The target is the C-terminal part of a transcriptional regulatory protein from Desulfofundulus, possibly a single domain of the full protein.

Target sequence: MARVRATLRRTVPADQQNVITFNNIEIFPAARQVKKNGRSIKLSPREYELLLLFAQNPNRVFSRDEILDHLCGQNFFGGRKTVDIYVSRLRARLADESGKPRLIKTVRGTGYIFNFDPE

Starting design, a 93-residue minibinder: SHHLSFPELKRIVFAQLPKLKKVNKENPEQNKELTKLVNEFLEGYKKGTLTKKLTQKLLKLLESIYEDVKAKGKATAAEDAIVDMLDAYEAAQ

Here is the predicted structure of the unmutated complex.
């Protein structure tokens, strides 16, 4: 395709300093850092991207295919079960010792949703 | 993300493979196939001869192992090993 369209260009600030906070979790996008109860937790790169996707789009249902497209880029060879693996690990990272997943819910037959009310 | 060299990718994959085989100990035939496919995958990656068929075969096996060990309550160790291998592959791209 050789056609170029002039469009309004949206610049995503790479150094955005806004902290995304929910429950006992804080996300620092500029540093790609996550804290739970004030202490840094280690996430793999794809776990972090999944968390950020959910936290920036609360209360939106994402299908496994939508999540896969977001996480995988051009060269990822993972499948839909790989999405389930990353969601499972993220749930475990976000849960307290009682083990209840309070934020990420499965929408049966559809995908996953991140439920919280932003302030 | 950071680039990994092929020797670094290989080292990480071989560090994780025994952990996955350990949680899948009840399935020695599956573990034998896993080792075979991992070796074929790494050799094909190194030589630039990696096929889509081989890549999909390895992915399907990893997913099958995950589902089996999850049903036995051992999901966390399998998830860690699988994700570490997948993340290393992505970093080597």
């Amino acid at each position: 395709m050789a056609r170029v369209r002039a469009t309004l260009r949206r610049t995503v600030p790479a150094d955005q300093q806004n902290v995304i906070t929910f429950n006992n979790i804080e996300i620092f996008p500029a540093a790609r850092q996550v804290k739970k109860n004030g202490r840094s937790i280690k996430l793999s790169p794809r776990e972090y991207e999944l968390l950020l996707l959910f936290a920036q789009n609360p209360n939106r249902v994402f299908s496994r295919d939508e999540i896969l497209d977001h996480l995988c880029g051009q060269n990822f060879f993972g499948g839909r079960k790989t999405v389930d693996i990353y969601v499972s690990r993220l749930r475990a990272r976000l849960a307290d010792e009682s083990g209840k997943p309070r934020l990420i819910k499965t929408v049966r037959g559809t995908g996953y949703i991140f439920n919280f009310d932003p302030e | 993300s950071h680039h990994l060299s092929f020797p670094e990718l290989k080292r990480i994959v071989f560090a994780q493979l025994p952990k996955l085989k350990k949680v899948n100990k009840e399935n020695p035939e599956q573990n034998k196939e896993l080792t075979k496919l991992v070796n074929e995958f790494l050799e094909g990656y190194k030589k630039g001869t990696l096929t889509k068929k081989l890549t999909q075969k390895l992915l399907k096996l990893l997913e099958s192992i995950y589902e089996d060990v999850k049903a036995k309550g051992k999901a966390t160790a399998a998830e860690d090993a699988i994700v570490d291998m997948l993340d290393a592959y992505e970093a080597a791209q």

The target's site combines loop residues, including Ser44, Phe77 and Gly78, with a helical surface where Ile85 and Tyr86 lie among the positively charged Arg46, Lys81 and Arg89. The binder faces it with helices 3 and 4.

Every structure and outcome here is a computed view of the interface, and none is a laboratory measurement. Each mutant carries substitutions in the binder and is compared with its parent, the best design up to that point.

## Mutant 1: Glu79→Pro

With Glu79→Pro, the binder is predicted to rank below the parent. Glu79, in helix 4, rests against target Ile85 and Arg89 and hydrogen-bonds to Ser88. Proline still touches Ser88 and Arg89 but loses the hydrogen bond and the Ile85 contact. Those losses may explain the drop, as may proline's constraint on the backbone.

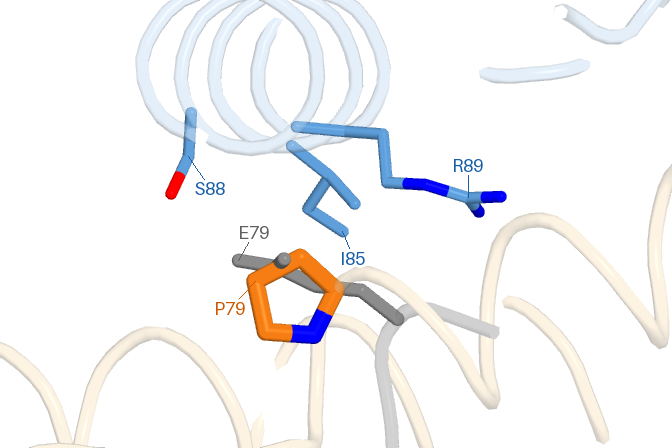
Glu79→Pro, with the old side chain in gray, the new one in orange, and target Ile85, Ser88 and Arg89 in blue. Only one of the repeated predictions is pictured each time, with dashes for its possible hydrogen bonds; some don't hold up in repeat predictions, and the text doesn't count them.

## Mutant 2: Ile82→Phe

Placed in the parent, Ile82→Phe shifts predicted binding sharply for the worse. Ile82 in helix 4 makes a hydrophobic contact with target Ile85, whereas the mutant cannot be placed reliably on the target. The aromatic ring may be too bulky for the space isoleucine fills.

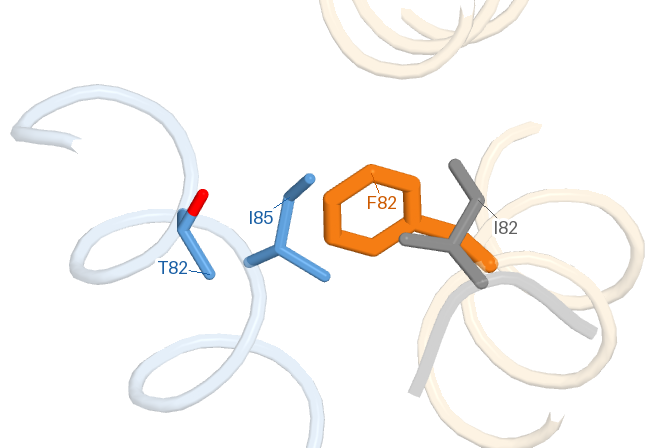
Ile82→Phe beside target Thr82 and Ile85.

## Mutant 3: Leu59→Asp + Glu79→Met

Leu59→Asp + Glu79→Met is expected to make a much looser binder than the parent. No dependable bound structure emerges. Aspartate puts a charge where Leu59, in helix 3, meets target Phe77 and Gly78, and methionine removes the carboxylate that bonds to target Ser88. Either could be costly, and their effects are not separated.

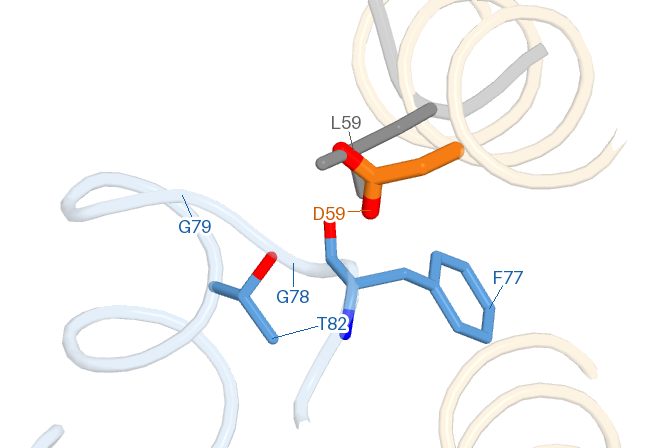
Leu59→Asp near target Phe77, Gly78, Gly79 and Thr82.

## Mutant 4: Glu90→Asp

Against the parent, Glu90→Asp is predicted to give a better binder. Glu90, in helix 4, lies along target Arg46 and forms a salt bridge with it. Aspartate keeps the bridge without the packing. A shorter side chain may give up less freedom in making the same charge pair, though the contacts alone do not explain the gain. This mutant becomes the parent.

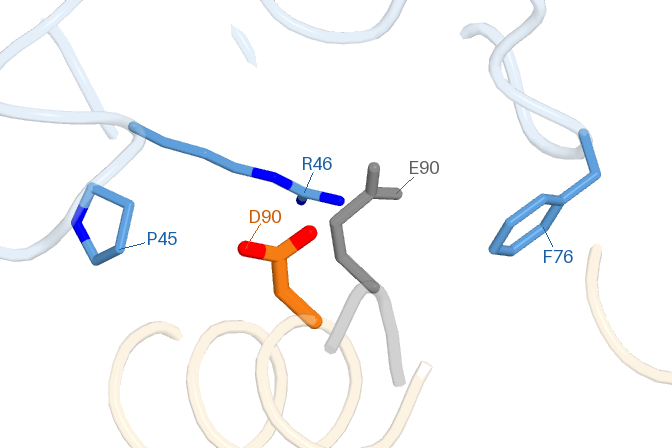
Glu90→Asp with target Pro45, Arg46 and Phe76.

## Mutant 5: Thr55→Trp + Val83→Met

With Thr55→Trp + Val83→Met, the modelled binder ranks far below the parent. In the parent, Thr55 of helix 3 only grazes target Phe77, while Val83 of helix 4 sits against target Tyr86 and Arg89. With both enlarged, no convincing complex forms, which suggests crowding at one or both positions.

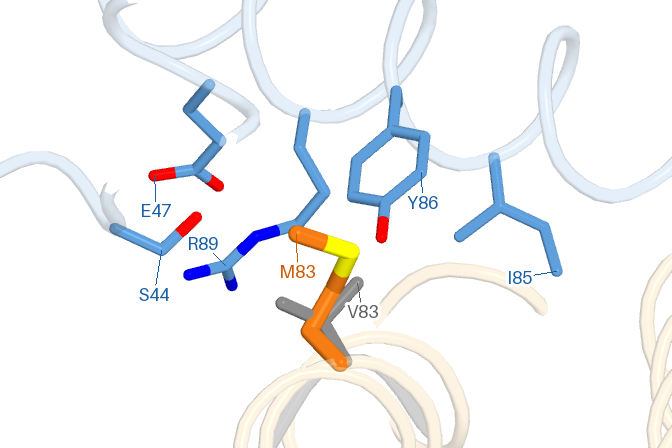
Val83→Met, one of the pair, among target Glu47, Ile85, Tyr86 and Arg89.

## Mutant 6: Val83→Met

On its own, Val83→Met shifts computed binding unfavorably. Methionine retains valine's contacts with target Tyr86 and Arg89 and also reaches Glu47 and Ile85, so touching more residues need not mean fitting better. The long side chain is probably cramped. The loss is smaller than in mutant 5, implying that Trp55 adds harm in that pair.

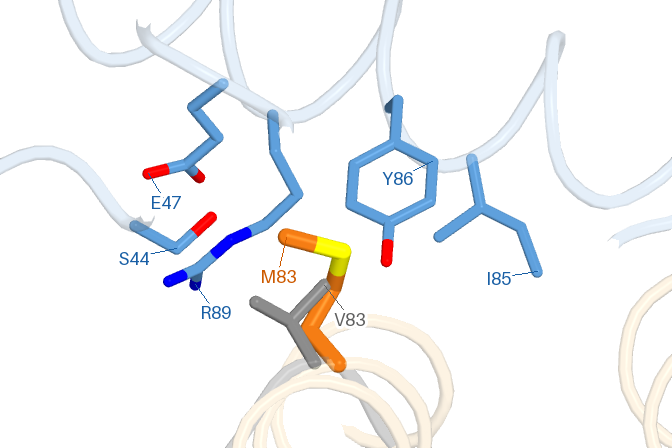
Val83→Met with target Ser44, Glu47, Ile85, Tyr86 and Arg89.

## Mutant 7: Gln56→Phe

Gln56→Phe is expected to make binding neither tighter nor looser. Gln56 in helix 3 touches target Phe77, but phenylalanine finds no lasting partner on the target. The glutamine contact appears dispensable, and a ring placed near another does not necessarily stack with it. The parent stays.

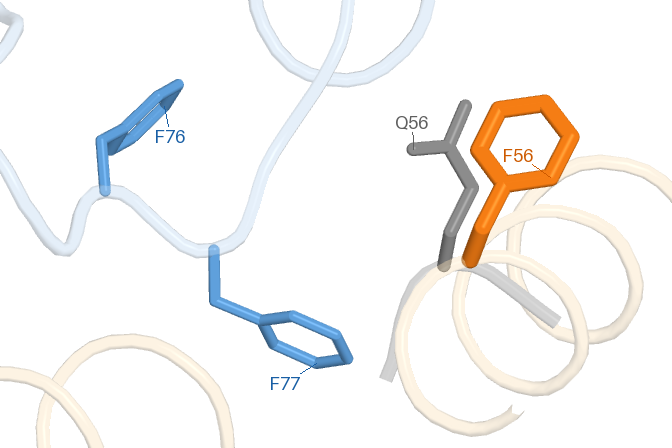
Gln56→Phe near target Phe76 and Phe77.

## Mutant 8: Leu59→Ile + Val83→Ala

Against the parent, Leu59→Ile + Val83→Ala leaves predicted binding about unchanged. Isoleucine preserves the hydrophobic contact with target Phe77, and alanine keeps target Arg89 but no longer reaches Tyr86. Elsewhere, binder Gln93 gains target Phe77, binder Ile82 loses target Ile85, and binder Asp87 nears the like-charged target Glu47. These shifts may offset one another. Neither substitution is kept.

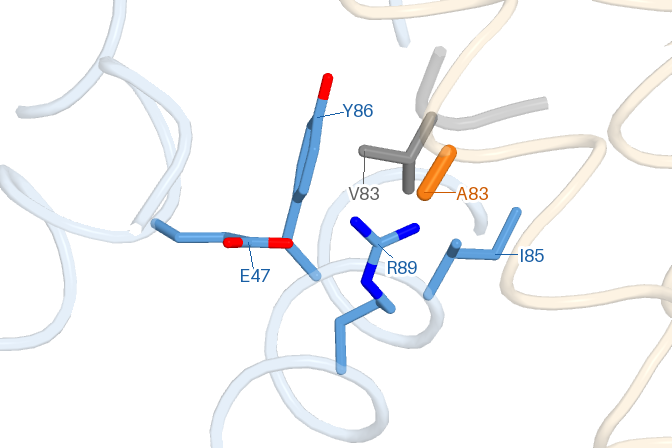
Val83→Ala facing target Glu47, Ile85, Tyr86 and Arg89.

## Mutant 9: Val83→Thr

With Val83→Thr, the binder is predicted to rank above the parent. Threonine has nearly valine's shape and holds the same contacts with target Tyr86 and Arg89, while adding a hydrogen bond to Arg89. Polarity without extra bulk plausibly suits this spot, even though binder Glu67 now lies near another acid, target Asp84. Thr83 joins Asp90 in the parent.

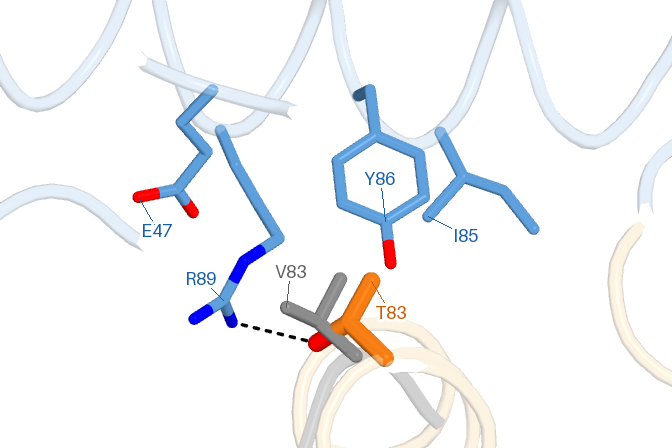
Val83→Thr amid target Glu47, Ile85, Tyr86 and Arg89.

## Mutant 10: Glu63→Gln

Placed in the parent, Glu63→Gln causes a large unfavorable shift in modelled binding. Glu63, in helix 3, hydrogen-bonds to the target backbone at Gly79 and Thr82 and to the Thr82 side chain. Glutamine keeps only the packing against target Lys81, and binder Glu67 stops packing against that lysine. Because the sizes are similar, the likely requirement is a charged carboxylate that accepts several hydrogen bonds at once.

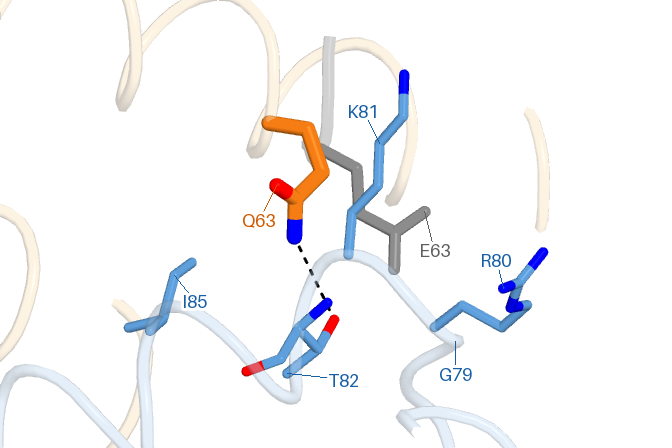
Glu63→Gln beside target Gly79, Lys81 and Thr82.

## Mutant 11: Thr55→Lys + Asp80→Ile

Thr55→Lys + Asp80→Ile is expected to make a tighter binder than the parent. Lysine contacts target Phe77, as threonine does. In helix 4, isoleucine exchanges Asp80's salt bridge with target Arg89 for packing against it. Lysine and arginine both have hydrocarbon stems, so nonpolar contact may improve at either position, but neither substitution can be credited alone. Both pass into the parent.

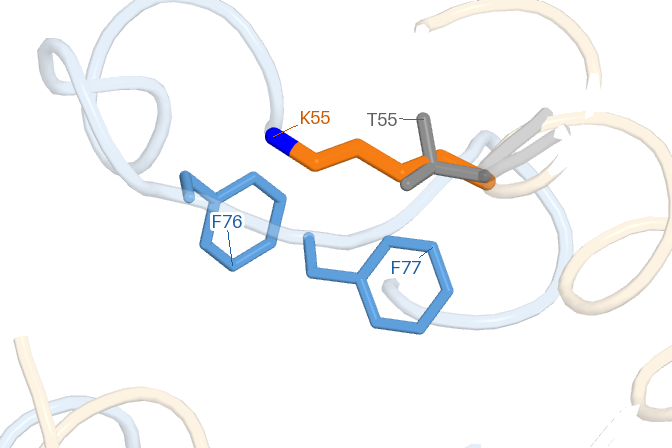
Thr55→Lys next to target Phe76 and Phe77.

## Mutant 12: Tyr66→Trp + Ala75→Gly

Against the parent, Tyr66→Trp + Ala75→Gly is predicted to give a poorer binder. Tyr66 in helix 3 leans on target Ile85, and tryptophan spreads onto Lys81 and Asp84 as well. Binder position 75 has no persistent target contact before or after. The larger ring may sit poorly among charged neighbors, or glycine may loosen helix 4.

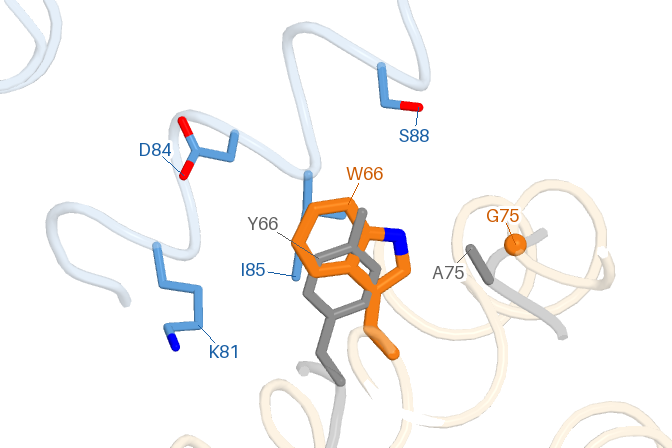
Tyr66→Trp + Ala75→Gly with target Lys81, Asp84, Ile85 and Ser88.

## Mutant 13: Glu67→Asp + Glu79→His

With Glu67→Asp + Glu79→His, the modelled binder ranks below the parent. Asp67, in helix 3, retains the salt bridge to target Lys81 and avoids the nearby charge of Asp84. His79 hydrogen-bonds to both the side chain and backbone of target Ser88 and still touches Arg89, but loses Ile85. Binder Tyr66 and the Ile80 backbone gain hydrogen bonds to target Ser88 and Arg89, respectively. These mostly favorable-looking contacts do not explain the decline.

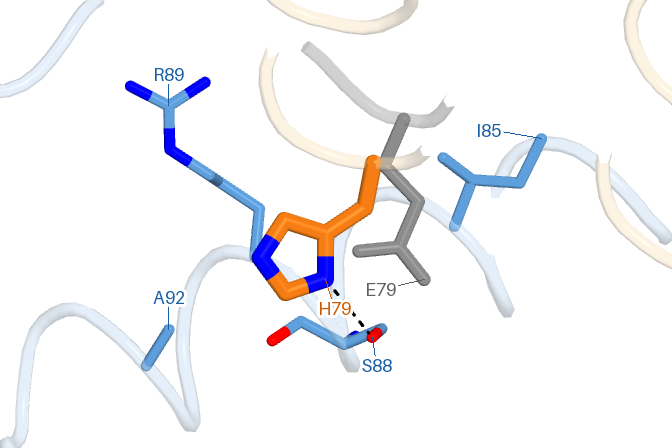
Glu79→His near target Ile85, Ser88, Arg89 and Ala92.

## Mutant 14: Leu59→Met + Leu86→Asn

Leu59→Met + Leu86→Asn shifts computed binding strongly for the worse. The two leucines meet target Phe77 from helices 3 and 4. Both replacements still touch it, with Met59 trading target Gly78 for Asn75, and Asn86 adding target Phe76 and a hydrogen bond to the Phe77 backbone. Farther off, binder Glu67 loses its salt bridge to target Lys81, and binder Ile80 leaves target Arg89. A polar amide may cover the ring poorly and displace the binder, though methionine could contribute.

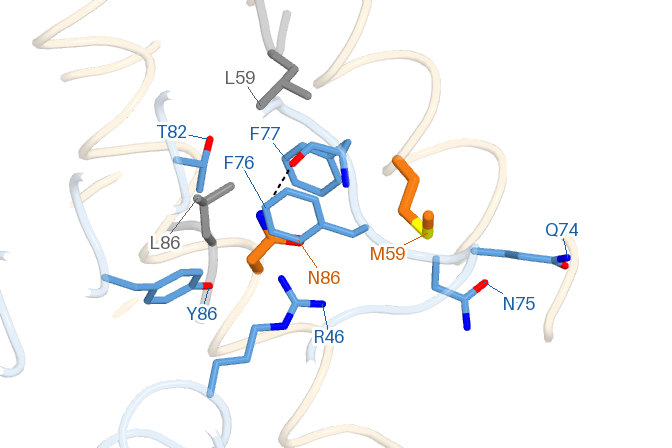
Leu59→Met + Leu86→Asn around target Asn75, Phe76 and Phe77.

## Mutant 15: Lys55→Leu + Ser64→Asn

With Lys55→Leu + Ser64→Asn, binding is expected to be about as tight as the parent's. Leucine takes over lysine's contact with target Phe77, suggesting that positive charge is not essential there. Also in helix 3, Asn64 just brushes target Lys81, where serine has no consistent contact. The parent is retained.

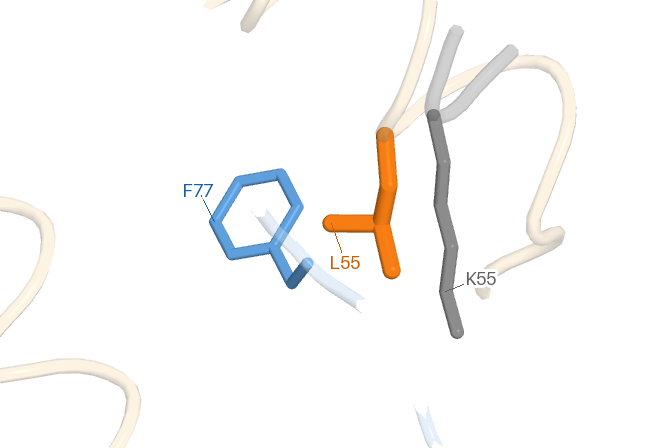
Lys55→Leu beside target Phe77.

## Mutant 16: Leu61→Val

Against the parent, Leu61→Val leaves predicted binding essentially unchanged. Neither side chain at this helix 3 position engages the target steadily, which probably explains why a smaller hydrophobic residue is tolerated. It is not carried forward.

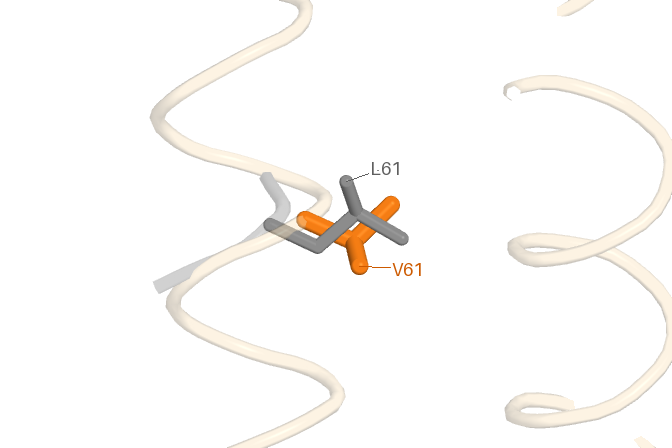
Leu61→Val, with no target residue near enough to show.

## Mutant 17: Glu79→Lys + Asp87→Gly

With Glu79→Lys + Asp87→Gly, the binder is predicted to rank far below the parent. Its position on the target becomes uncertain. In the parent's helix 4, Asp87 hydrogen-bonds to target Ser44 and Tyr86, and Glu79 to target Ser88. Glycine has no side chain for such bonds, and lysine would bring positive charge toward target Arg89. Either change could underlie the loss.

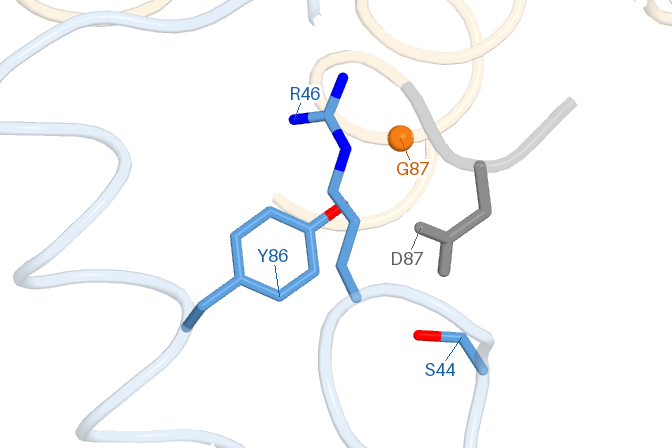
Asp87→Gly overlaid on the parent's pose, with target Ser44, Arg46 and Tyr86.

## Mutant 18: Leu59→Phe

Placed in the parent, Leu59→Phe shifts modelled binding unfavorably. Phenylalanine maintains leucine's contacts with target Phe77 and Gly78 and extends to Thr82. Since isoleucine is tolerated in mutant 8, the space against this loop seems better suited to a branched aliphatic side chain than to a broad ring.

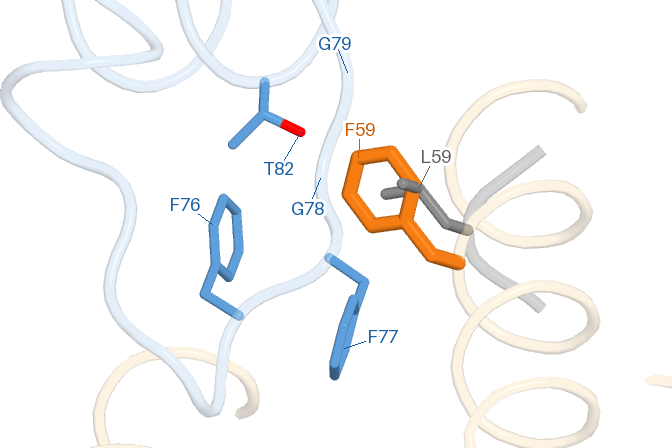
Leu59→Phe near target Phe77, Gly78 and Thr82.

## Mutant 19: Leu58→Asn + Leu86→Glu

Leu58→Asn + Leu86→Glu is expected to make a far looser binder than the parent. Leu58 of helix 3 and Leu86 of helix 4 both lie against target Phe77, and with their replacements no trustworthy arrangement is found. An amide and an acid probably spoil the ring's hydrophobic surroundings, and may disturb the binder's own fold. This echoes mutant 14, although position 86 is never changed alone.

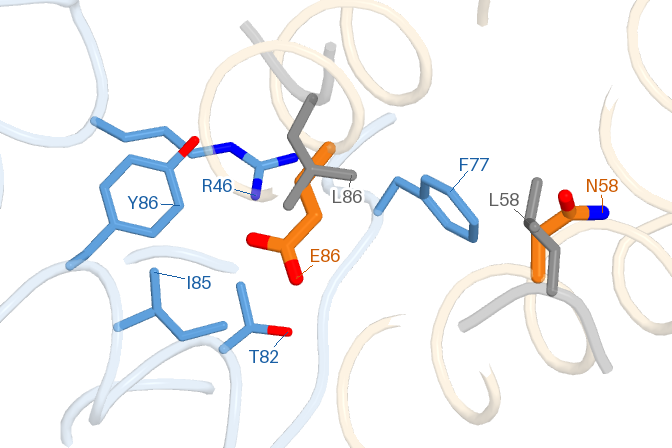
Leu58→Asn + Leu86→Glu superimposed on the parent's pose, with target Arg46, Phe77, Thr82, Ile85 and Tyr86.

## The resulting design

The best design is mutant 11, carrying Thr55→Lys + Asp80→Ile + Val83→Thr + Glu90→Asp. It is predicted to bind far better than the start, and its interface is modelled with confidence.

Final sequence: SHHLSFPELKRIVFAQLPKLKKVNKENPEQNKELTKLVNEFLEGYKKGTLTKKLKQKLLKLLESIYEDVKAKGKATAAEIAITDMLDAYDAAQ

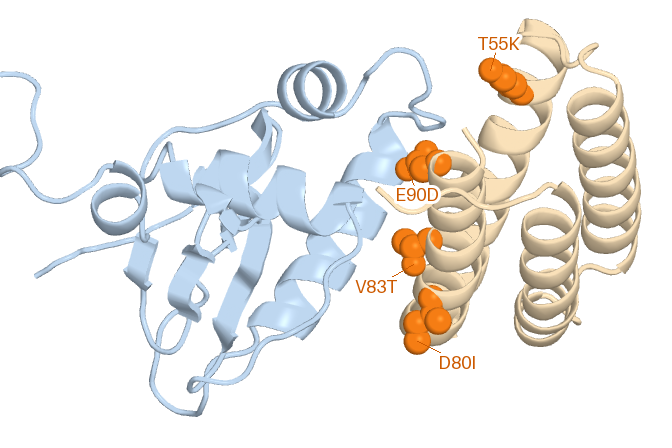
The whole final complex, with the target in pale blue, the binder in pale orange, and side chains that differ from the start as orange spheres.

## What this target wants

The predictions favor a hydrophobic enclosure for target Phe77, built from binder Phe41, Leu58, Leu59, Leu86 and Tyr89, with lysine or leucine at position 55. Binder Tyr66 and Ile82 cover a second nonpolar spot, target Ile85.

They also favor well-placed acids on the binder. The clearest case is Glu63, bonded to target Thr82. Glu79 pairs with target Ser88, Asp87 with target Ser44 and Tyr86, and Glu67 with target Lys81, while aspartate is preferred to glutamate at position 90, opposite target Arg46. Beside target Arg89, the preference is a compact, polar threonine at position 83, with isoleucine at 80 supported only as part of a pair.

The computed results argue against extra bulk at binder positions 59, 82 and 83, neutralizing Glu63, and proline at 79. Less directly, paired substitutions warn against other replacements of Glu79, removing Asp87, and putting polar residues in place of the leucines around target Phe77.